# A minibinder for a DUF5063 domain-containing protein from Bacillota

Target sequence: MLVGEIQQTTIMIGIFKPGSQPIQQYHYKSAFSGGLIVDKDKATEFYELANEYCRFIVGNEITADSVSHLMELLMKLYFSAMYLPEAEPETIDSSLVPLESVQIRLSNHISPVYWEVFDPYVEEEPVCGDLTDDFSDIAGNLRNGMKEYEAGRVGNAVFEWKLSFNSHWGQHVVDALRALHAVRCR

Starting binder sequence: SDRRRKKRAKRFILREVEELGYNEETREEAFEFLKYVMTHANGMTVEEFTEIFDEVEASLERR

In silico complex, binder last:
Amino acid sequence: MLVGEIQQTTIMIGIFKPGSQPIQQYHYKSAFSGGLIVDKDKATEFYELANEYCRFIVGNEITADSVSHLMELLMKLYFSAMYLPEAEPETIDSSLVPLESVQIRLSNHISPVYWEVFDPYVEEEPVCGDLTDDFSDIAGNLRNGMKEYEAGRVGNAVFEWKLSFNSHWGQHVVDALRALHAVRCR
Amino acid sequence: SDRRRKKRAKRFILREVEELGYNEETREEAFEFLKYVMTHANGMTVEEFTEIFDEVEASLERR
């Protein structure tokens, strides 16, 4: 069981990585049965967390009273995303959907800007992080996958969420949690 | 923000190129795959991506 899952995951990763085929043509040439079977319970669980996060940040001003709840949502999203499978997209679409812009309302009592270490294993000057940027980019990536899920294309949704988790919003969650912890403890 | 975003892009692209075993035969496919990821998931323009990919490529040639 575990060995079989590792083999499938390794093969899926190899197919997604560049060989001689562009992503748009990846699906039809797979030696697999067309990718991993998407666990609908995991996808539904993730969708509900993503929807809860997006409704929360759109519908509320983020204040000191919000911090603990927001940290909880972010931690749950990160944990759930870790266990999303690598998936093949169900459709070929050369048209890119722009990253959705999401309006964030942050209390003027919370500084959006913070210092962070870019790579904790390399000594270098800090970089500037931004909570508004973090929350907005997370929401945009989540919404892109939610659109696919709501259209019934669950495989595409999981592909979007996991791809952007690994390449983008996963790091934003860690950045934001560090800054929010500092806000919480002041 | 641009500095953090650029640094992250370079690190991600370098990691993916190294994992793929970058070479002349796979270069174009690596470029197209990473262009898709960075423009689609990270909101990067093709111009920004191309500049960063070229920088990564140059750094690998020096190693």

Nothing here was measured: all structures and effects on binding are a model's predictions.

## The first helix and the end of the second

What does R4Q, near the start of the binder's first helix, do to the starting design? The predicted effect is strongly negative. Arg4 forms salt bridges with the target's Glu116, Asp133, Asp134 and Asp175, hydrogen-bonds to Tyr114 and rests against Val127. With glutamine, the model cannot place the binder reliably. This acidic pocket probably needs the positive charge, so the starting design remains the incumbent.

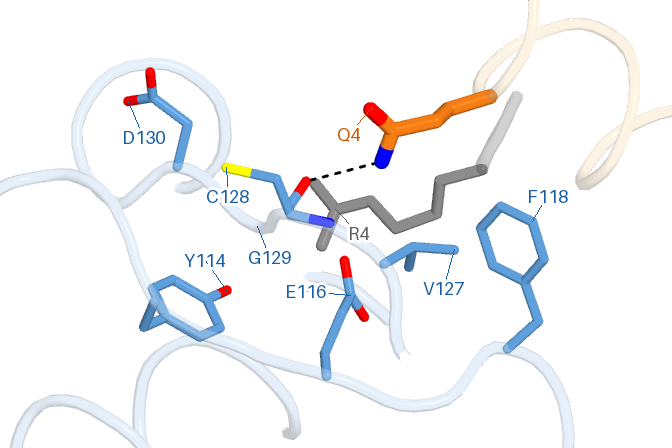
R4Q near the target's Tyr114, Glu116 and Val127, with the old side chain gray, the new one orange and target residues blue. Throughout, dashed lines are the polar contacts of just the one model drawn; the description keeps to bonds found in a majority of the models.

How does V17I/N42S, with one change in each of the first two helices, compare? It is predicted to bind worse. Binder position 17 makes no lasting contact with either side chain. Ser42 still touches the target's His168 but lacks Asn42's hydrogen bond to Ser167. The binder's Arg8 and Arg11 gain hydrogen bonds to the target's His172 and Gln171, respectively, yet the pair is dropped, and neither change can be blamed alone.

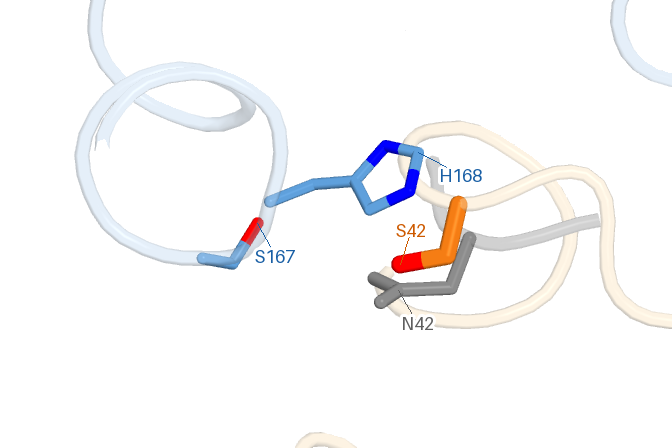
N42S beside the target's Ser167 and His168.

## The middle of the binding face

What about E16N/V37S? The modelled interface deteriorates, and the binder's position becomes uncertain. In the incumbent, Glu16 only grazes the target's Lys17, while Val37 lies against the target's Leu163. Serine may be a poor partner for that nonpolar side chain, though the lost charge at position 16 could also matter.

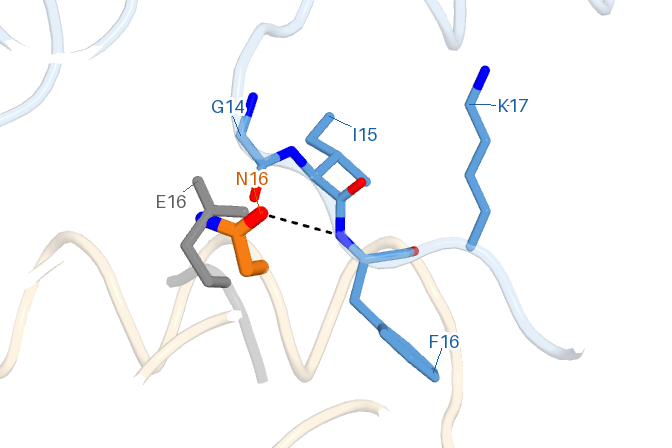
E16N near the target's Phe16 and Lys17.

How does E19R/Y36K fare? This design is expected to hurt binding. The binder's Glu19 pairs with the target's Lys17, and its Tyr36 leans on the target's Ile23 and Leu96. The changes swap an acid for a like charge near that lysine and an aromatic ring for a charged chain. Either could explain why no dependable complex emerges.

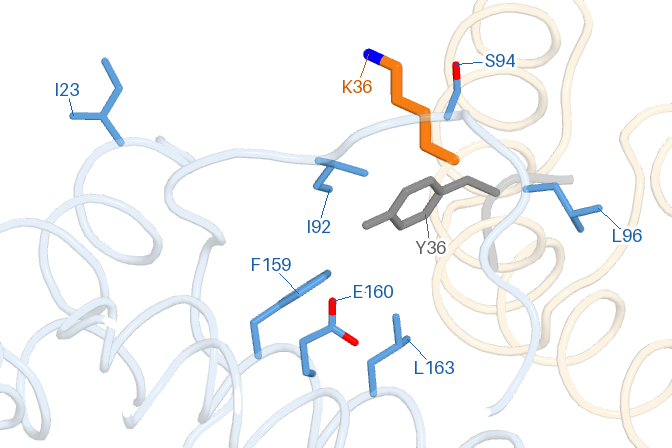
Y36K among the target's Ile23, Leu96, Glu160 and Leu163.

What follows from K7Q/E29A? The predicted effect is negative, with no trustworthy placement of the binder. Its Lys7 had lain across the target's Phe118 and Val127 and formed a salt bridge with Glu124. Its Glu29 had touched the target's Pro18, Gly19 and Ser20, hydrogen-bonding to the last one's backbone. Two separate contact sites are altered, so their shares are unclear.

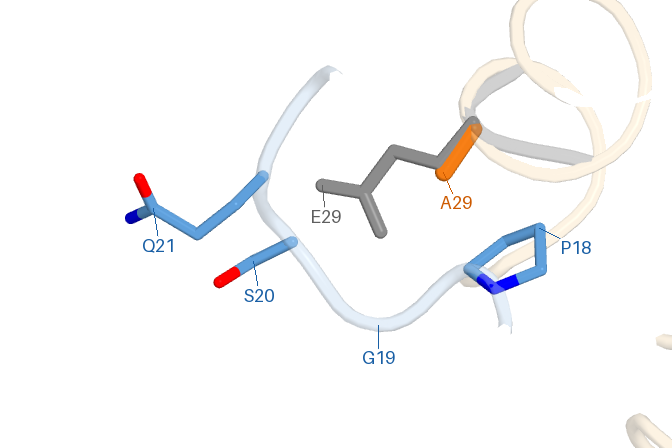
E29A, laid onto the earlier design's pose, beside the target's Pro18, Gly19 and Ser20.

What does position 7 do when changed alone, as K7A? This design is predicted to bind worse, and its pose is also uncertain. Lysine offers a hydrocarbon stem to the target's Phe118 and Val127 and a charged tip to Glu124. Alanine supplies neither, and glutamine lacks the charge, which suggests that this site favors a long, positive side chain.

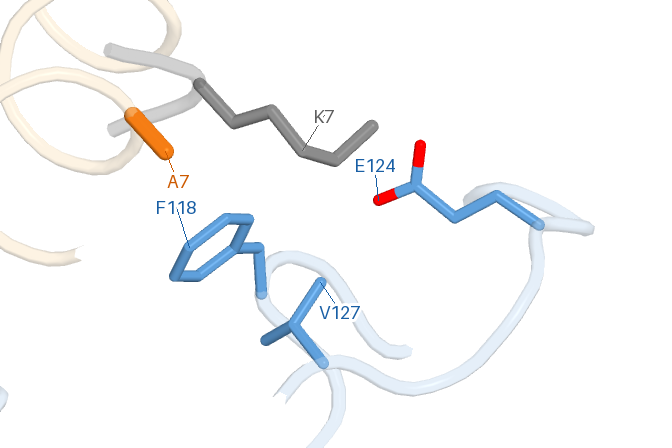
K7A beside the target's Phe118, Glu124 and Val127.

## Around the target's Pro18 and His168

What happens with two methionines, L20M/N42M? The modelled interface improves, and this design becomes the incumbent. Met20 keeps Leu20's contact with the target's Pro18 but leaves Lys17. Met42 packs against the target's Ser167 and His168, giving up the hydrogen bond to Ser167, so that bond appears dispensable. The binder's Phe33 also reaches the target's Phe16, and Tyr36 gains Leu163 and a hydrogen bond to Glu160. Better nonpolar packing is a plausible reason, but the credit belongs to the pair.

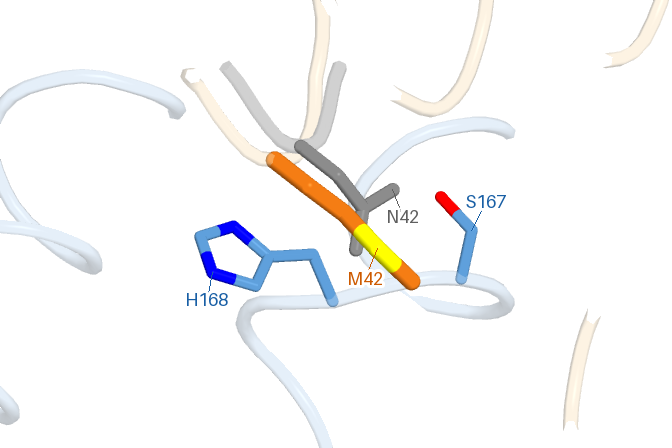
N42M beside the target's Ser167 and His168.

Does a hydroxyl added by F33Y, in the second helix, make a difference? It is predicted to be tolerated, with no clear gain. Tyr33 keeps Phe33's contacts with the target's Lys17 and Pro18, loses Phe16 and finds no hydrogen-bond partner. Either ring seems adequate, and the incumbent keeps phenylalanine.

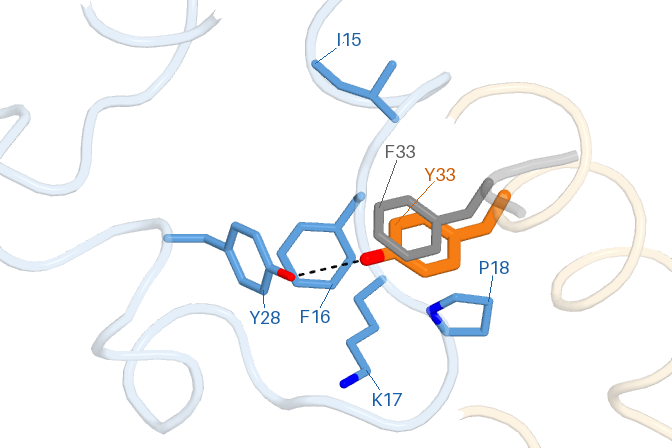
F33Y near the target's Phe16, Lys17 and Pro18.

And if E19D shortens an acid in the first helix? Predicted binding is about the same, so Glu19 stays. Aspartate loses the salt bridge to the target's Lys17, and the binder's Phe33 also slips away from that lysine. The bridge seems to contribute little, so its loss alone is unlikely to explain E19R/Y36K.

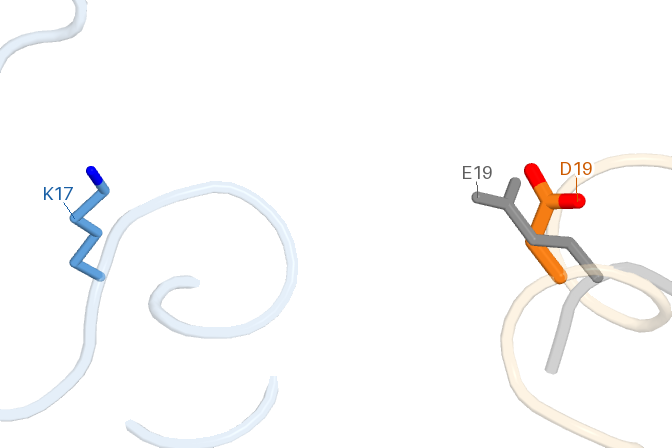
E19D near the target's Lys17.

## The binder's basic tip

What is the effect of R5I? It is predicted to be severely damaging, leaving no credible pose. The binder's Arg5 has no steady contact with the target, so contacts do not explain this result. The target's Asp133 and Asp137 are nearby, however, and longer-range attraction could be involved.

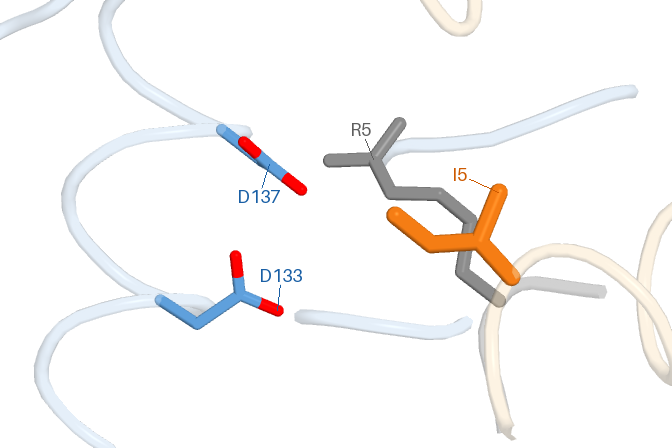
R5I near the target's Asp133 and Asp137.

## Along the second helix

What does removing a hydroxyl with Y36F do? The predicted effect is neutral, and the change is not kept. Tyr36 now sits against the target's Ile15 and Leu163 and hydrogen-bonds to Glu160. Phenylalanine gives up the bond, keeps both nonpolar contacts and adds Phe159. Together with the earlier lysine design, this suggests that the ring matters more than its hydroxyl.

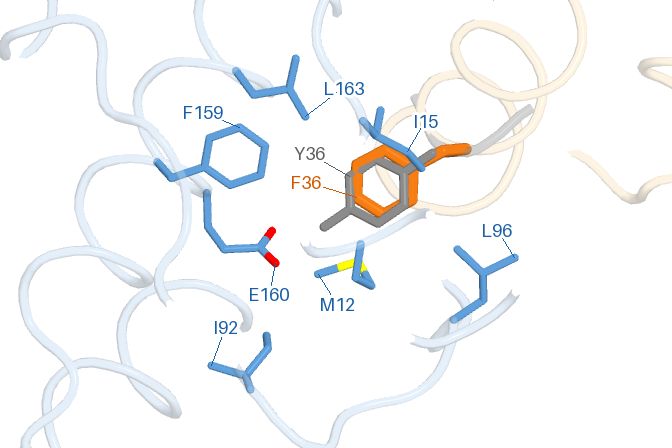
Y36F among the target's Ile15, Phe159, Glu160 and Leu163.

How about T26I? Binding is expected to stay much as it was. Neither side chain at binder position 26 touches the target consistently here, so the added nonpolar surface apparently has little to bury against. Threonine remains.

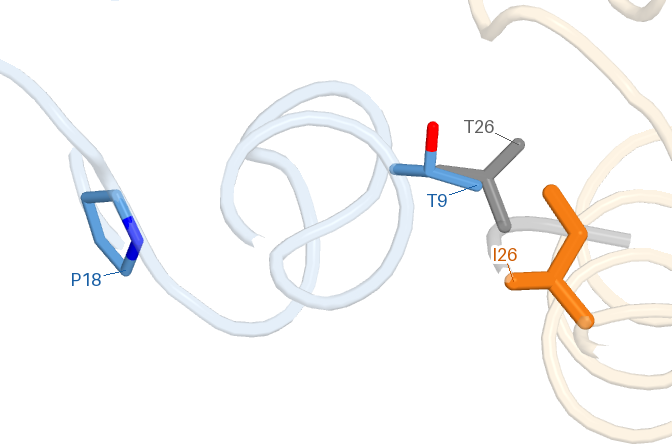
T26I near the target's Thr9 and Pro18.

What comes of T39V, which swaps a hydroxyl for a methyl group? The design is predicted to bind better and takes over as the incumbent. Thr39 only brushes the target's Leu96, whereas Val39 settles against it, as does the binder's Lys35. Next door, the binder's His40 gains hydrogen bonds to the target's Asn144 while losing its packing against Glu160. Valine keeps threonine's shape, so the gain probably comes from giving leucine a fully nonpolar neighbor.

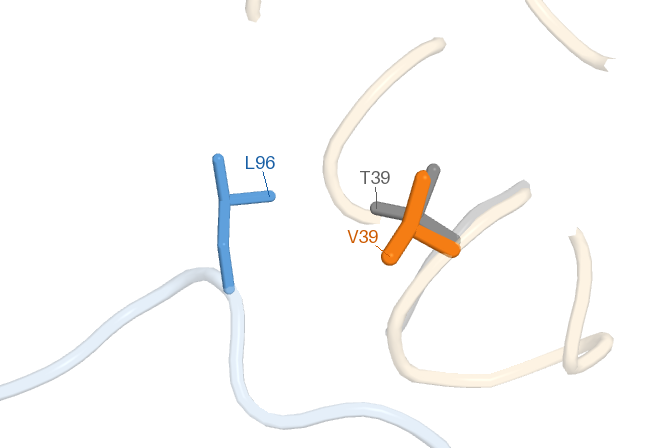
T39V beside the target's Leu96.

## The end of the second helix and the adjoining loop

How does the neighboring position respond to H40D? The modelled interface deteriorates sharply, and the binder can no longer be placed with confidence. His40 hydrogen-bonds to the target's Asn144, Glu160 and the backbone of Val97. Aspartate is shorter, cannot normally donate side-chain hydrogen bonds and would bring a negative charge close to Glu160, all of which could undo this network.

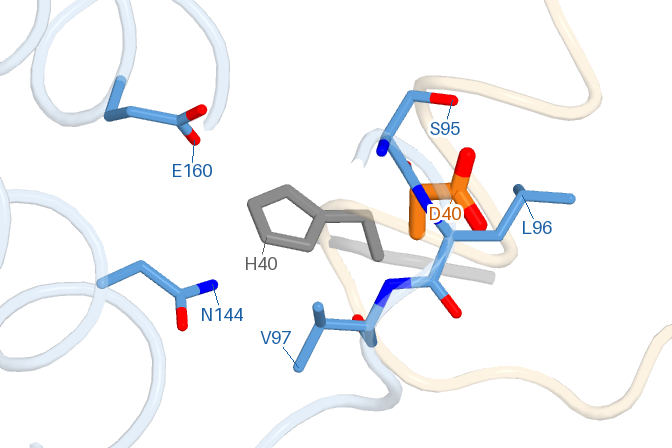
H40D, laid onto the earlier design's pose, near the target's Val97, Asn144 and Glu160.

What does the larger side chain of A41I bring? It is predicted to be advantageous and is carried forward into a new incumbent. Ile41 keeps Ala41's backbone hydrogen bonds to the target's Asn141 and His168, and extends its packing from Ser164 to Leu163 and His168. The binder's Val37 loses touch with the target's Leu163, and Phe33 with Phe16. Isoleucine seems to fill spare room well enough to outweigh those losses.

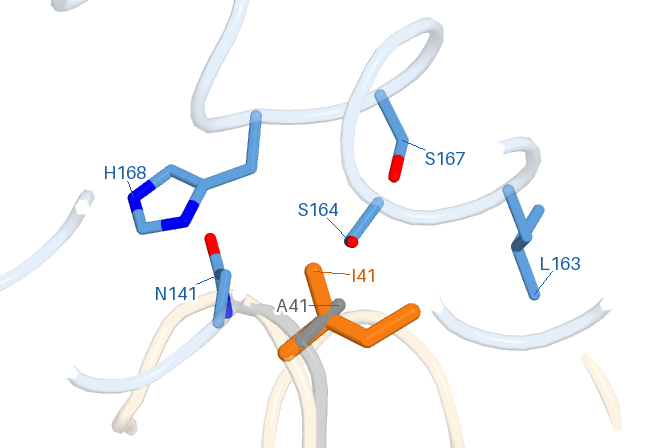
A41I among the target's Asn141, Leu163, Ser164 and His168.

What about two tyrosines, H40Y/G43Y? The pair is expected to hurt and is not kept. In the binder's loop, Gly43 hardly reaches the target's Leu99, whereas Tyr43 touches Asp137, Gly140 and His168 and hydrogen-bonds to Asn141. Tyr40, however, replaces the histidine's network with packing against the target's Pro98. The binder shifts, its Arg8 loses the salt bridge to Glu116, and its Val39 leaves Leu96. The lost histidine is a likely cause, given H40D, although Tyr43 is not tested separately.

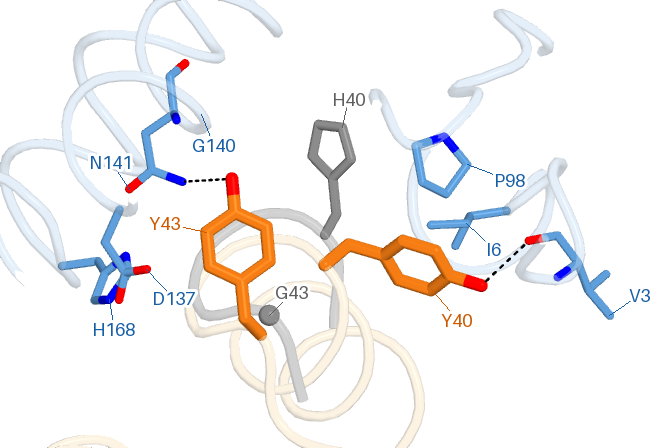
H40Y/G43Y near the target's Pro98, Asp137, Asn141 and His168.

## What the target wants

The best design carries L20M/T39V/A41I/N42M and is predicted to bind far better than the starting design, with a confidently modelled interface.

Its sequence is: SDRRRKKRAKRFILREVEEMGYNEETREEAFEFLKYVMVHIMGMTVEEFTEIFDEVEASLERR

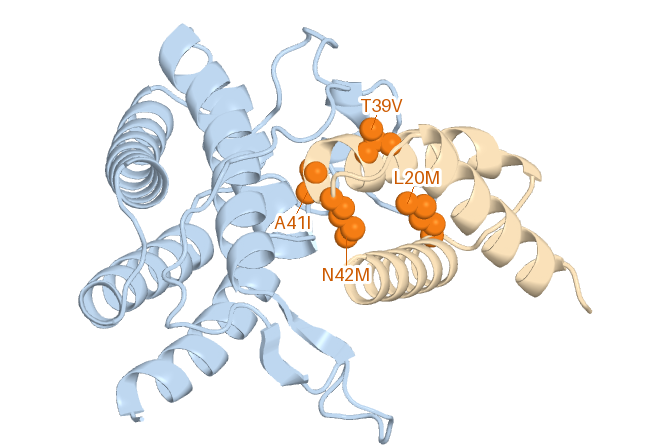
The final complex, with the target pale blue, the binder pale orange and the side chains that differ from the start as orange spheres.

On the first helix, the predictions favor long, positive side chains. The binder's Arg4 sits in the target's acidic pocket, Arg8 shares Glu116 and Asp175 with it, and Lys7 spans Phe118, Val127 and Glu124. Arg5 is also favored, despite lacking a steady contact.

On the second helix, they favor His40 bonded to the target's Val97, Asn144 and Glu160, surrounded by nonpolar side chains: an aromatic ring at position 36, valine at 39 against Leu96, and isoleucine at 41 against Leu163, Ser164 and His168. Methionines at 20 and 42 are supported only as a pair. Binder positions 19, 26 and 33 tolerate the modest swaps tried singly.

The predictions argue against removing positive charge at binder positions 4, 5 or 7 and against replacing His40, especially with an acid. Less certainly, since these changes came in pairs, they disfavor lysine at 36 and serine at 37.